Designing a minibinder against a ribonuclease R winged-helix domain

The target is the ribonuclease R winged-helix domain-containing protein.

Target sequence: MGFKELLKEDQRLVILRSLHDMTGYEANESILDSCLDTYGHNISRDAVRTHLAWLEEQGFIEIRSVLDCQVAKLTGRGEDVATGQAVVPGVKRPRA

Starting binder: SDEEAYERLEELLNEAAERYYELPDNDVEALRVVLSTVDKIDPHELTEEQIEAFEKILIEILRQ

Folding the sequences together gives this model.
Amino acid sequence: MGFKELLKEDQRLVILRSLHDMTGYEANESILDSCLDTYGHNISRDAVRTHLAWLEEQGFIEIRSVLDCQVAKLTGRGEDVATGQAVVPGVKRPRA
Amino acid sequence: SDEEAYERLEELLNEAAERYYELPDNDVEALRVVLSTVDKIDPHELTEEQIEAFEKILIEILRQ
């Protein structure tokens, strides 16, 4: 697996884990960008939005817009992936 | 050449990525920073000094 693939898959896992740690299992894209920075991923807001679109397409999150800002909410399937109960292509398996 | 330097960097990045689950958390955080930083920069715009700096970090991560 190449490093670019690891990068994308790990960023998606960080997003799902961050949502799982939030009250109500949701956060806006600005908060998620900050969460990614905390884990070492310094990526653009557009890159975050691209990940959110991909995660929604897979059924792992639901997206709504509030004041020109995307809010992501974890689904039950997304929770299974965030915790490692399900392992899917495109999202890194959680570390121990 | 610049292409050869980037290829060396890419090999180190891939090697570190293969060890993802074996690395301590501090090294994973450092790896994430390097990966995301390199990914943002056009390979043609990376200087030899930048490549060498990233290589030193990756070599330290891979040391055992």
């Amino acid at each position: 697996m190449g490093f670019k693939e690891l990068l994308k898959e790990d960023q998606r896992l960080v997003i799902l884990r961050s949502l799982h740690d939030m009250t109500g299992y949701e956060a806006n894209e600005s908060i998620l960008d900050s969460c990614l920075d905390t884990y070492g991923h310094n990526i653009s807001r557009d890159a975050v939005r691209t990940h959110l679109a991909w995660l929604e397409e897979q059924g792992f999150i639901e997206i709504r817009s509030v004041l020109d800002c995307q809010v992501a909410k974890l689904t039950g399937r997304g929770e299974d992936v965030a915790t490692g109960q399900a392992v899917v292509p495109g999202v890194k398996r959680p570390r121990a | 050449s610049d292409e050869e330097a980037y290829e060396r960097l890419e090999e180190l990045l891939n090697e570190a990525a293969e060890r993802y689950y074996e690395l301590p958390d501090n090294d994973v955080e450092a790896l994430r920073v390097v990966l995301s930083t390199v990914d943002k920069i056009d390979p043609h715009e990376l200087t030899e000094e930048q490549i060498e700096a990233f290589e030193k970090i990756l070599i330290e991560i891979l040391r055992q």

None of these binders has been made or tested in a laboratory; their structures and their effects on binding are all computed predictions.

1. The starting design is the current lead, and the first mutation is S36V, in the binder's helix 2. Ser36 uses its side chain to hydrogen-bond to the backbone of the target's Gly40 and Asn42. With valine there, the binder is predicted to bind worse, so the starting design remains the lead. Val36 keeps contact with Gly40 but makes neither hydrogen bond. Farther away, the binder's Tyr20 trades its hydrogen bond with target Asp10 for one with Lys92, and Tyr21 loses contact with Arg95. A likely part of the cost is that valine's side chain cannot hydrogen-bond, although these distant shifts may matter too.

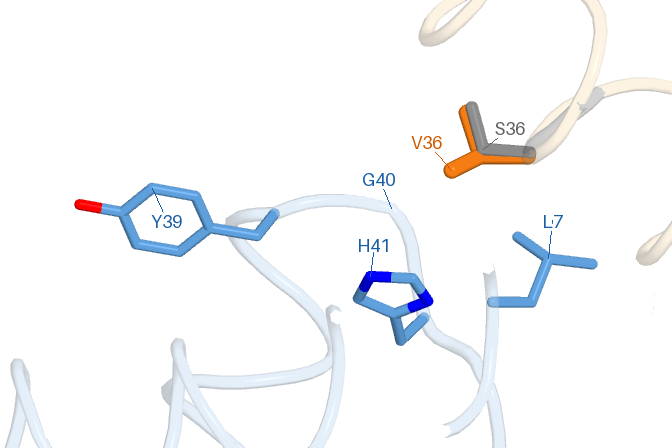
S36V, with the old binder laid onto the new pose: the old side chain is gray, the new one orange, and the target's Leu7, Tyr39, Gly40 and His41 are blue. The close-ups each come from a single predicted structure, whose polar contacts are dashed; the text counts only contacts that most of the models share.

2. The next mutation is Y21D, in helix 1 of the binder. Tyr21 lies against the target's Lys92, Arg93 and Arg95, and its side chain hydrogen-bonds to the backbone of Arg93. Replacing it with aspartate is predicted to strengthen binding by a large margin, and the design carrying Asp21 becomes the current lead. The new side chain gives up the tyrosine's broad contact and forms a salt bridge with Lys92. The probable reason is charge: this stretch of the target is rich in positive side chains, and aspartate brings a negative one.

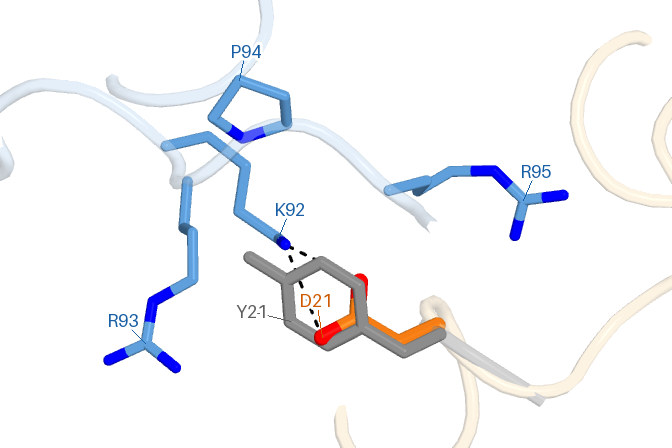
Y21D beside the target's Lys92, Arg93, Pro94 and Arg95.

3. Now helix 2 changes, with D39L. In the current lead, Asp39 forms a salt bridge with the target's Lys4 and also rests against Leu7. The modelled interface deteriorates severely with leucine, and the lead is unchanged. The model does not place this variant reliably, so its new contacts cannot be read. Still, leucine has no charge to offer Lys4, and losing that pairing is a reasonable suspect, even with a greasy Leu7 close by.

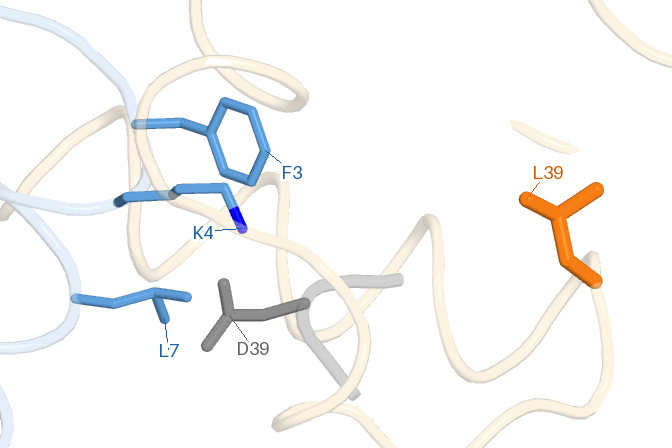
D39L, with the variant laid onto the earlier design's pose, near the target's Phe3, Lys4 and Leu7.

4. This step tries N14D in helix 1. The side chain of Asn14 hydrogen-bonds to the backbone of the target's Phe3. Computed binding stays about level when aspartate takes its place, so the current lead is kept. Asp14 makes the same hydrogen bond to the same backbone. The two side chains are close in size and both are polar, which probably explains why the exchange matters so little.

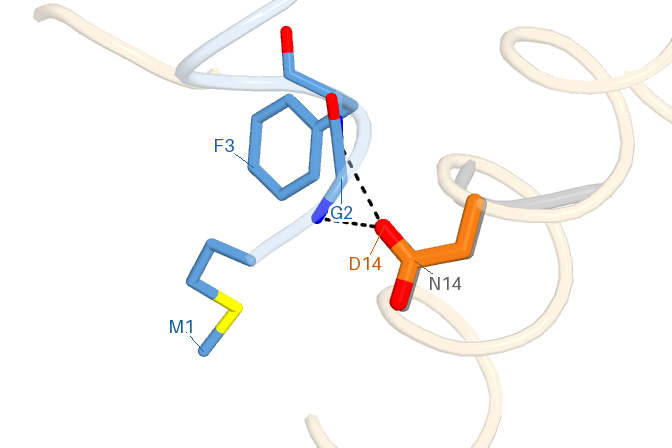
N14D near the target's Met1, Gly2 and Phe3.

5. One turn away on helix 1, the mutation is L13P. Leu13 presses against the target's Phe3. With proline, the binder is predicted to bind worse, and the lead does not change. Pro13 still touches Phe3, but on the other helix Ser36 loses its hydrogen bond to the backbone of Asn42. Proline generally fits poorly within a helix, so a disturbance of the binder's own shape is a plausible cause, more so than the loss of any contact at position 13.

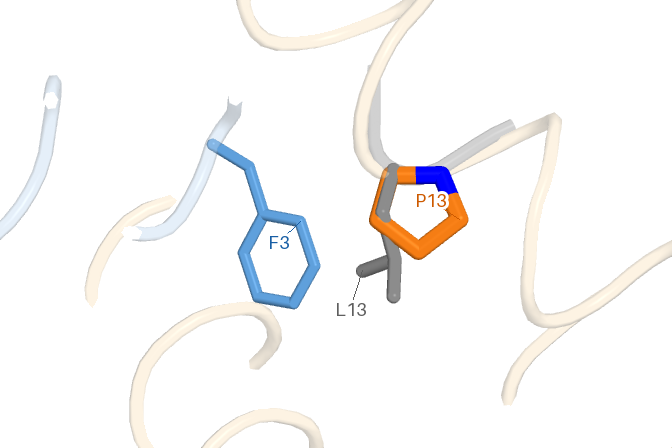
L13P against the target's Phe3.

6. L35I swaps one greasy residue for another in helix 2. Leu35 sits against the target's Phe3 and Leu7. The mutation is predicted to weaken binding greatly, and the current lead stands. Ile35 still reaches both Phe3 and Leu7. The losses are nearby: Val33 no longer contacts Gly40 or shares a backbone-to-backbone hydrogen bond with it, and Ser36 loses its hydrogen bond to the backbone of Asn42. Leucine and isoleucine match in size and polarity, so the difference probably lies in shape, isoleucine being branched closer to the helix backbone.

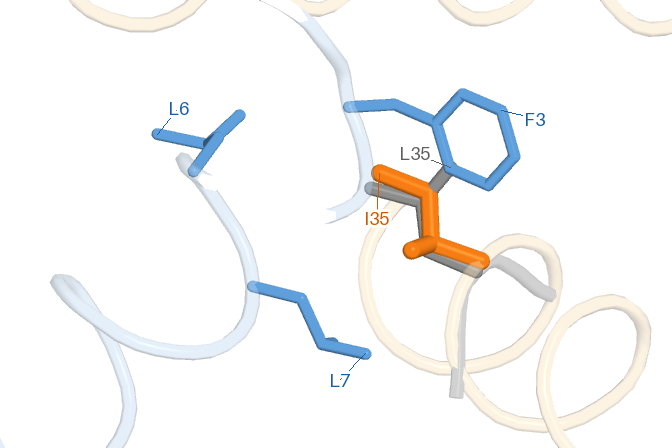
L35I among the target's Phe3, Leu6 and Leu7.

7. Two mutations in helix 1 arrive together, N14M and Y20E. Asn14 hydrogen-bonds through its side chain to the backbone of Phe3. Tyr20 touches the target's Leu6, Asp10, Lys92 and Arg95, with a hydrogen bond to Asp10 and another from its own backbone to Arg95. The pair is predicted to diminish binding drastically, so neither mutation is carried forward. The model settles on no dependable placement, leaving the new contacts unknown. Glutamate gives up an aromatic ring and puts a negative charge near Asp10, which may hurt, but methionine also forfeits a polar group, and this step cannot divide the blame.

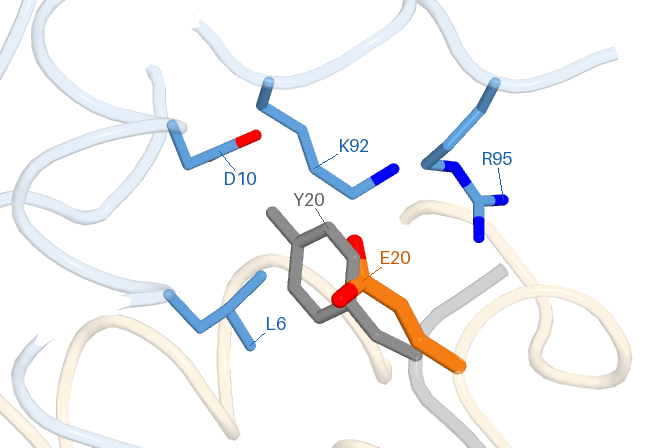
Y20E, with the variant laid onto the earlier design's pose, near the target's Leu6, Asp10, Lys92 and Arg95.

8. The mutation here is K40V, in helix 2. Lys40 lies alongside the target's Asn42 and hydrogen-bonds through its side chain to that residue's backbone. Computed binding goes down with valine, and the current lead holds its place. Val40 makes no lasting contact with the target, and the neighboring Asp39 loses its salt bridge with Lys4. A likely explanation is that valine is too short and nonpolar to replace what lysine does at Asn42.

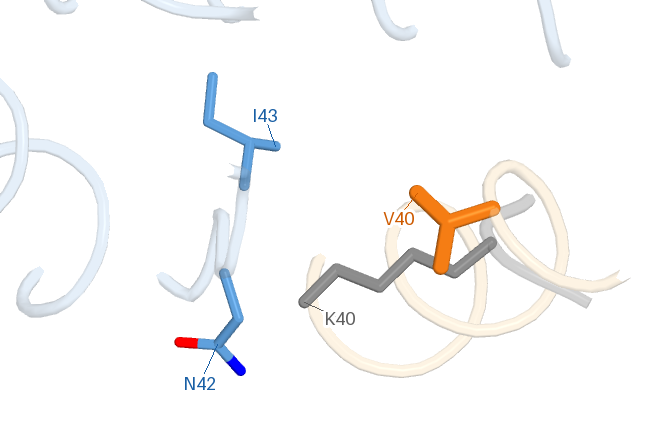
K40V near the target's Asn42 and Ile43.

9. R32N alters a residue near the middle of the interface, on helix 2. Arg32 forms a salt bridge with the target's Asp10, hydrogen-bonds through its side chain to the backbone of Tyr39, and lies against Tyr39, Gly40 and His41. With asparagine, the modelled interface deteriorates by a large margin, and the lead remains as it was. Asn32 keeps the hydrogen bond to Tyr39's backbone, still touches Gly40 and His41, and even gains a hydrogen bond with His41. What disappears is the salt bridge, along with the contact against Tyr39. Asparagine is shorter and uncharged, so the unpaired Asp10 is the probable weak point.

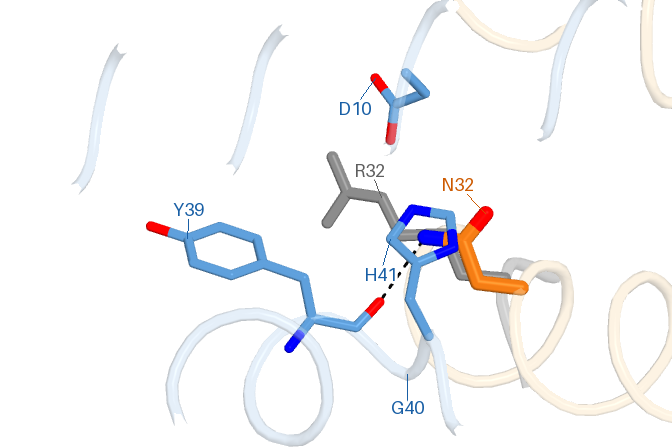
R32N near the target's Asp10, Tyr39, Gly40 and His41.

10. Another pair follows, L23I and L35E. Leu23, in the loop between the helices, hydrogen-bonds to the target's Arg95 through its own backbone. Leu35 rests on Phe3 and Leu7. Together the two mutations are predicted to weaken binding greatly, and the current lead is retained. Ile23 keeps its backbone hydrogen bond, and Glu35 still touches Phe3 and Leu7. Elsewhere, the salt bridges from Asp21 to Lys92 and from Arg32 to Asp10 are lost, as is Val33's backbone hydrogen bond with Gly40. A charged glutamate against two greasy residues is a natural suspect, though the pair does not prove it.

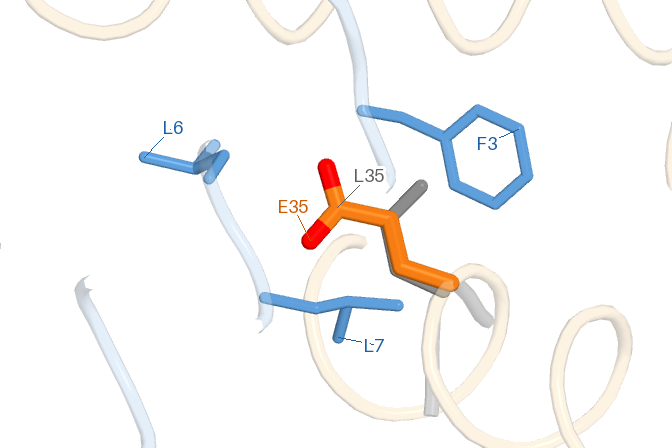
L35E, with the old binder laid onto the new pose, among the target's Phe3, Leu6 and Leu7.

11. L23M returns to the loop, this time alone. Leu23's link to the target is the hydrogen bond from its backbone to Arg95. Methionine leaves predicted binding about the same, and the current lead stays in place. The backbone hydrogen bond to Arg95 is still there. Since the contact does not come from the side chain, exchanging one flexible greasy side chain for another probably has little to disturb.

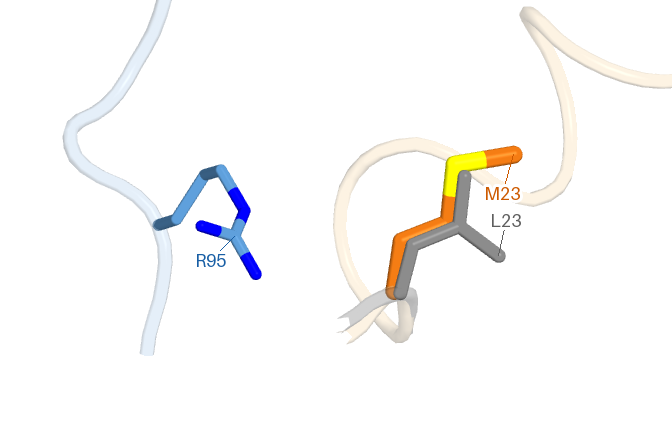
L23M beside the target's Arg95.

12. Position 40 changes again, now by K40Q. As before, Lys40 lies against the target's Asn42 and hydrogen-bonds through its side chain to the backbone there. The computed effect on binding is close to nil, so the lead does not change. Gln40 loses the close contact with Asn42 but keeps the hydrogen bond to its backbone. Compared with valine in step 8, glutamine is polar, and that shared ability to hydrogen-bond probably matters more here than lysine's positive charge.

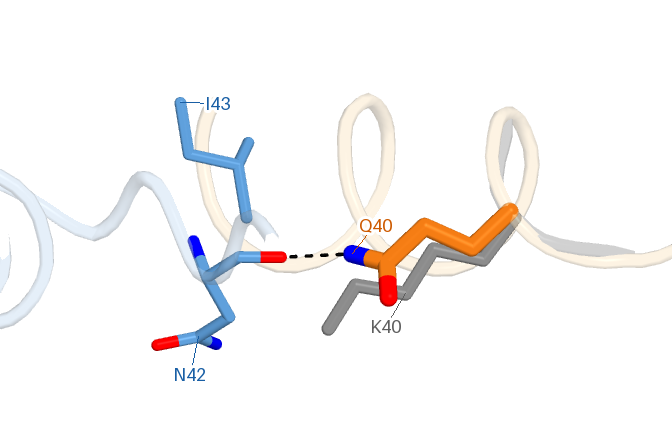
K40Q near the target's Asn42 and Ile43.

13. The mutation is E29V, on helix 2. Glu29 sits at the margin of the interface, only grazing the target's Tyr39 and Gly40. With valine, the binder is predicted to bind better, and this design, with both Asp21 and Val29, becomes the current lead. Val29 grazes the same two residues, and Arg32 loses its contact with Tyr39. Nothing in these contacts accounts for the gain, so its cause is best left open.

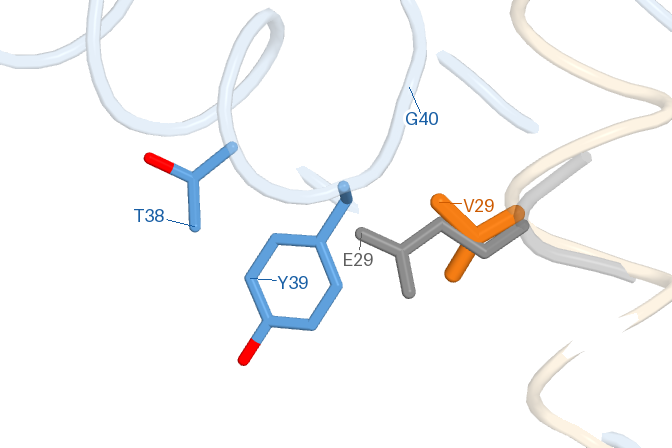
E29V near the target's Thr38, Tyr39 and Gly40.

14. S36V is tried a second time, now in a lead that carries Asp21 and Val29. Here Ser36 hydrogen-bonds through its side chain to the backbone of Gly40 and Asn42, and also touches His41. This time computed binding barely moves, and the lead is left as it is. Val36 gives up those hydrogen bonds and settles against Leu7 and Asn42, while Val33 loses its backbone hydrogen bond with Gly40. The new greasy contact with Leu7, absent in step 1, may offset the lost polar ones. The lesson is that the cost of a mutation can depend on the design around it.

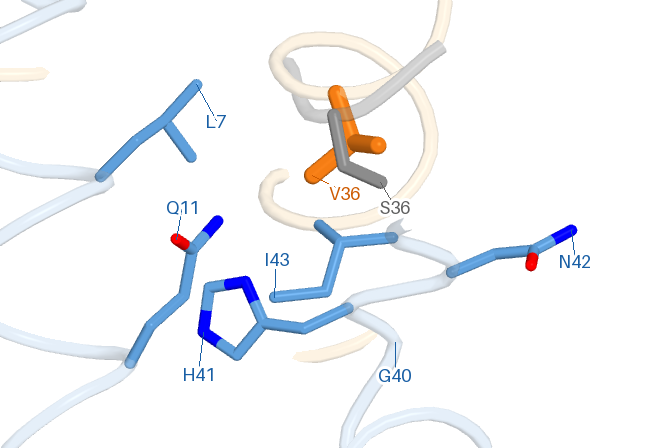
S36V in the later lead, near the target's Leu7, Gln11, Gly40, His41, Asn42 and Ile43.

15. L35F puts an aromatic ring at position 35 of helix 2. Leu35 rests against the target's Phe3 and Leu7. Phenylalanine is predicted to bind about as well as leucine, and the current lead is kept. Phe35 holds both contacts, while Ala17 on helix 1 no longer touches Leu6. Both side chains are greasy and, unlike the isoleucine of step 6, neither is branched next to the backbone, which may be why this larger one is tolerated.

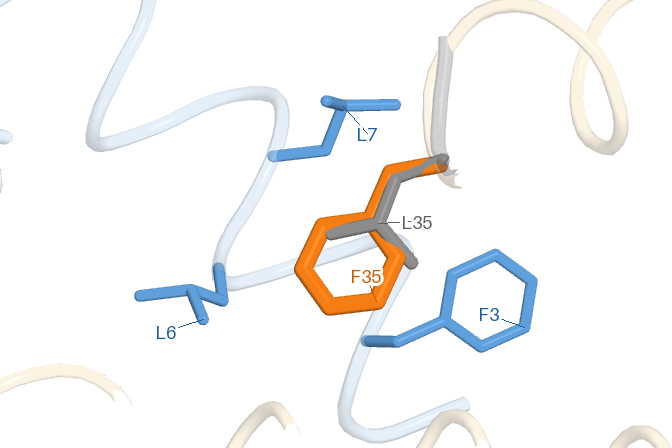
L35F among the target's Phe3, Leu6 and Leu7.

16. Two mutations come together, A17M in helix 1 and S36H in helix 2. Ala17 touches the target's Phe3 and Leu6; Ser36 hydrogen-bonds through its side chain to the backbone of Gly40 and Asn42 and touches His41. The pair is predicted to weaken binding, so both are set aside. Met17 keeps its two contacts, and His36 touches Leu7 and His41, with a hydrogen bond to His41. Val29 now meets Tyr39, Arg32 hydrogen-bonds with His41, and Asp39 reaches Phe3. Against that, Leu13 leaves Phe3, Asn14 loses its hydrogen bond to Phe3's backbone, and Val33 loses its own with Gly40. Both new side chains are bulkier, so crowding is possible, but the step cannot say which one is at fault.

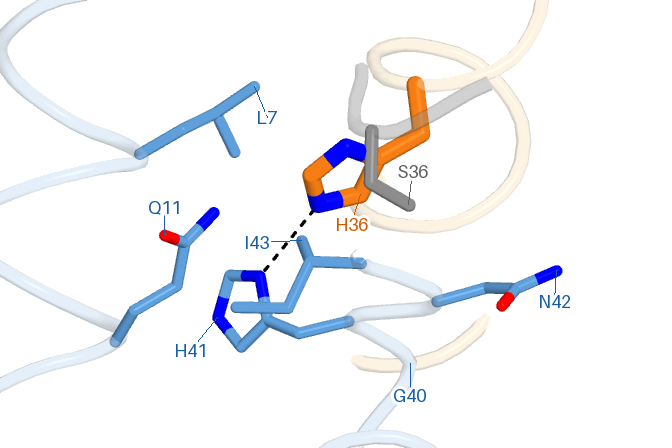
S36H near the target's Leu7, Gln11, Gly40, His41, Asn42 and Ile43.

17. D25E lengthens an acidic side chain at the start of helix 2. Asp25 forms a salt bridge with the target's Arg95. The predicted change in binding is negligible, and the current lead carries on. Glu25 forms the same salt bridge. Both residues are negatively charged, and that charge opposite Arg95 is probably what counts, more than the exact length of the side chain.

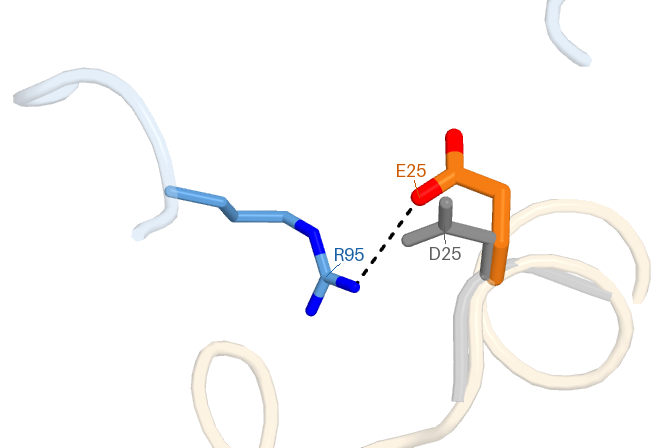
D25E beside the target's Arg95.

18. This step joins Y20F on helix 1 with L35M on helix 2. Tyr20 touches the target's Leu6, Asp10, Lys92 and Arg95, hydrogen-bonds with Asp10, and uses its backbone to hydrogen-bond with Arg95. Leu35 rests on Phe3 and Leu7. The modelled interface improves, and the design with both mutations, on top of Asp21 and Val29, becomes the current lead. Phe20 loses the hydrogen bond to Asp10 but keeps every other contact. Met35 holds Phe3 and Leu7 and adds Leu6, which Ala17 gives up. Glu10 now touches Phe3, and Arg32 touches Tyr39. Methionine's long, flexible, greasy side chain may help it reach Leu6, yet the gain belongs to the pair and cannot be assigned to either mutation.

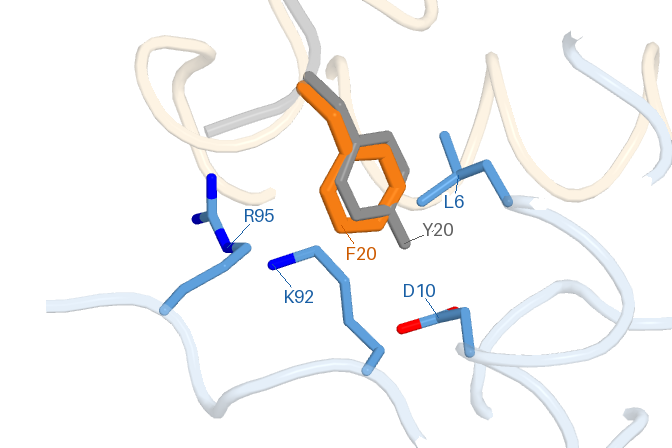
Y20F near the target's Leu6, Asp10, Lys92 and Arg95.

19. L23F puts an aromatic ring in the loop. Leu23 still hydrogen-bonds to the target's Arg95 through its backbone. Predicted binding is essentially unchanged, and the lead stays the same. Phe23 keeps that hydrogen bond. Around it, Ala17 gains Leu6, Val29 gains Tyr39 and Ser36 gains Leu7, while Phe20 loses contact with Arg95 and Met35 loses Leu6. These small gains and losses may roughly cancel.

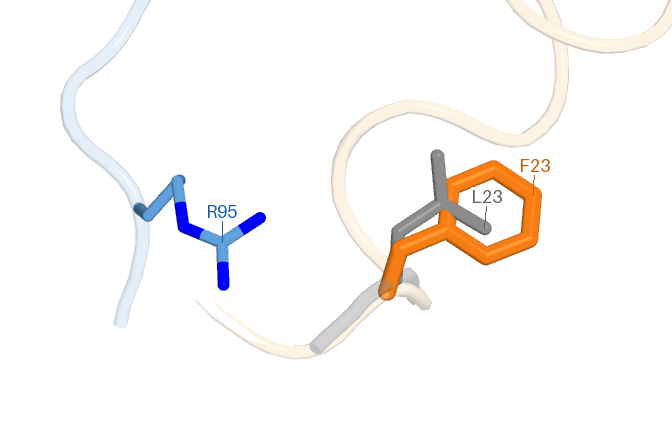
L23F beside the target's Arg95.

The best design overall is therefore the lead from step 18. It differs from the starting binder by Y20F, Y21D, E29V and L35M, and it is predicted to bind far better.

Final design: SDEEAYERLEELLNEAAERFDELPDNDVVALRVVMSTVDKIDPHELTEEQIEAFEKILIEILRQ

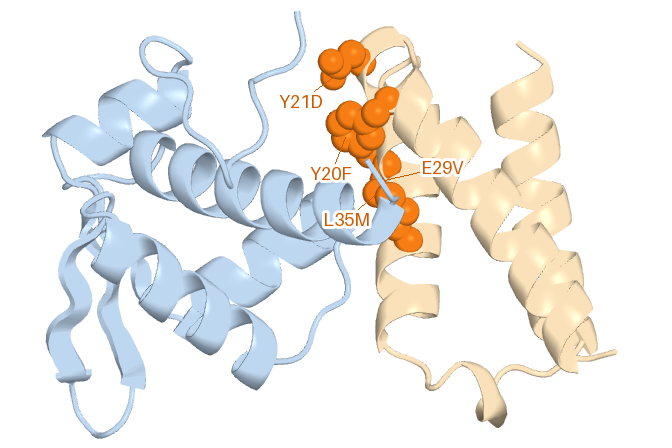
The whole final complex, with the target pale blue, the binder pale orange, and the side chains that differ from the start shown as orange spheres.

What this target wants from a binder, as far as the predictions go, is charge in the right places around a greasy center. They favor acidic residues facing the target's basic side chains: aspartate at position 21 for Lys92, aspartate or glutamate at 25 for Arg95, and aspartate at 39 for Lys4, where leucine does badly. They favor the reverse at position 32, where arginine meets Asp10 and asparagine falls far short.

Around Phe3, Leu6 and Leu7, the predictions favor greasy side chains that are not branched beside the backbone. At position 35, leucine and phenylalanine score alike, methionine is part of an improving pair, and isoleucine is much worse; glutamate also fails there, but only in a pair. Position 13 holds leucine against Phe3, and proline is best avoided. At position 20 an aromatic ring appears in every favored design. Phenylalanine is acceptable alongside methionine 35, while glutamate is doubtful because it was tried only with another mutation.

Where the target offers its backbone, polar side chains suit it. Asparagine and aspartate are interchangeable at 14, as are lysine and glutamine at 40, where valine is worse. Serine is a safe choice at 36, though valine's cost there depends on the rest of the design, and histidine was tried only in a weaker pair.

Position 23 acts through its backbone and accepts leucine, methionine or phenylalanine. Valine is favored over glutamate at 29, for reasons the contacts do not reveal. The broader habit to learn is to ask what each side chain does for its partner on the target, and then to check whether the replacement can still do it.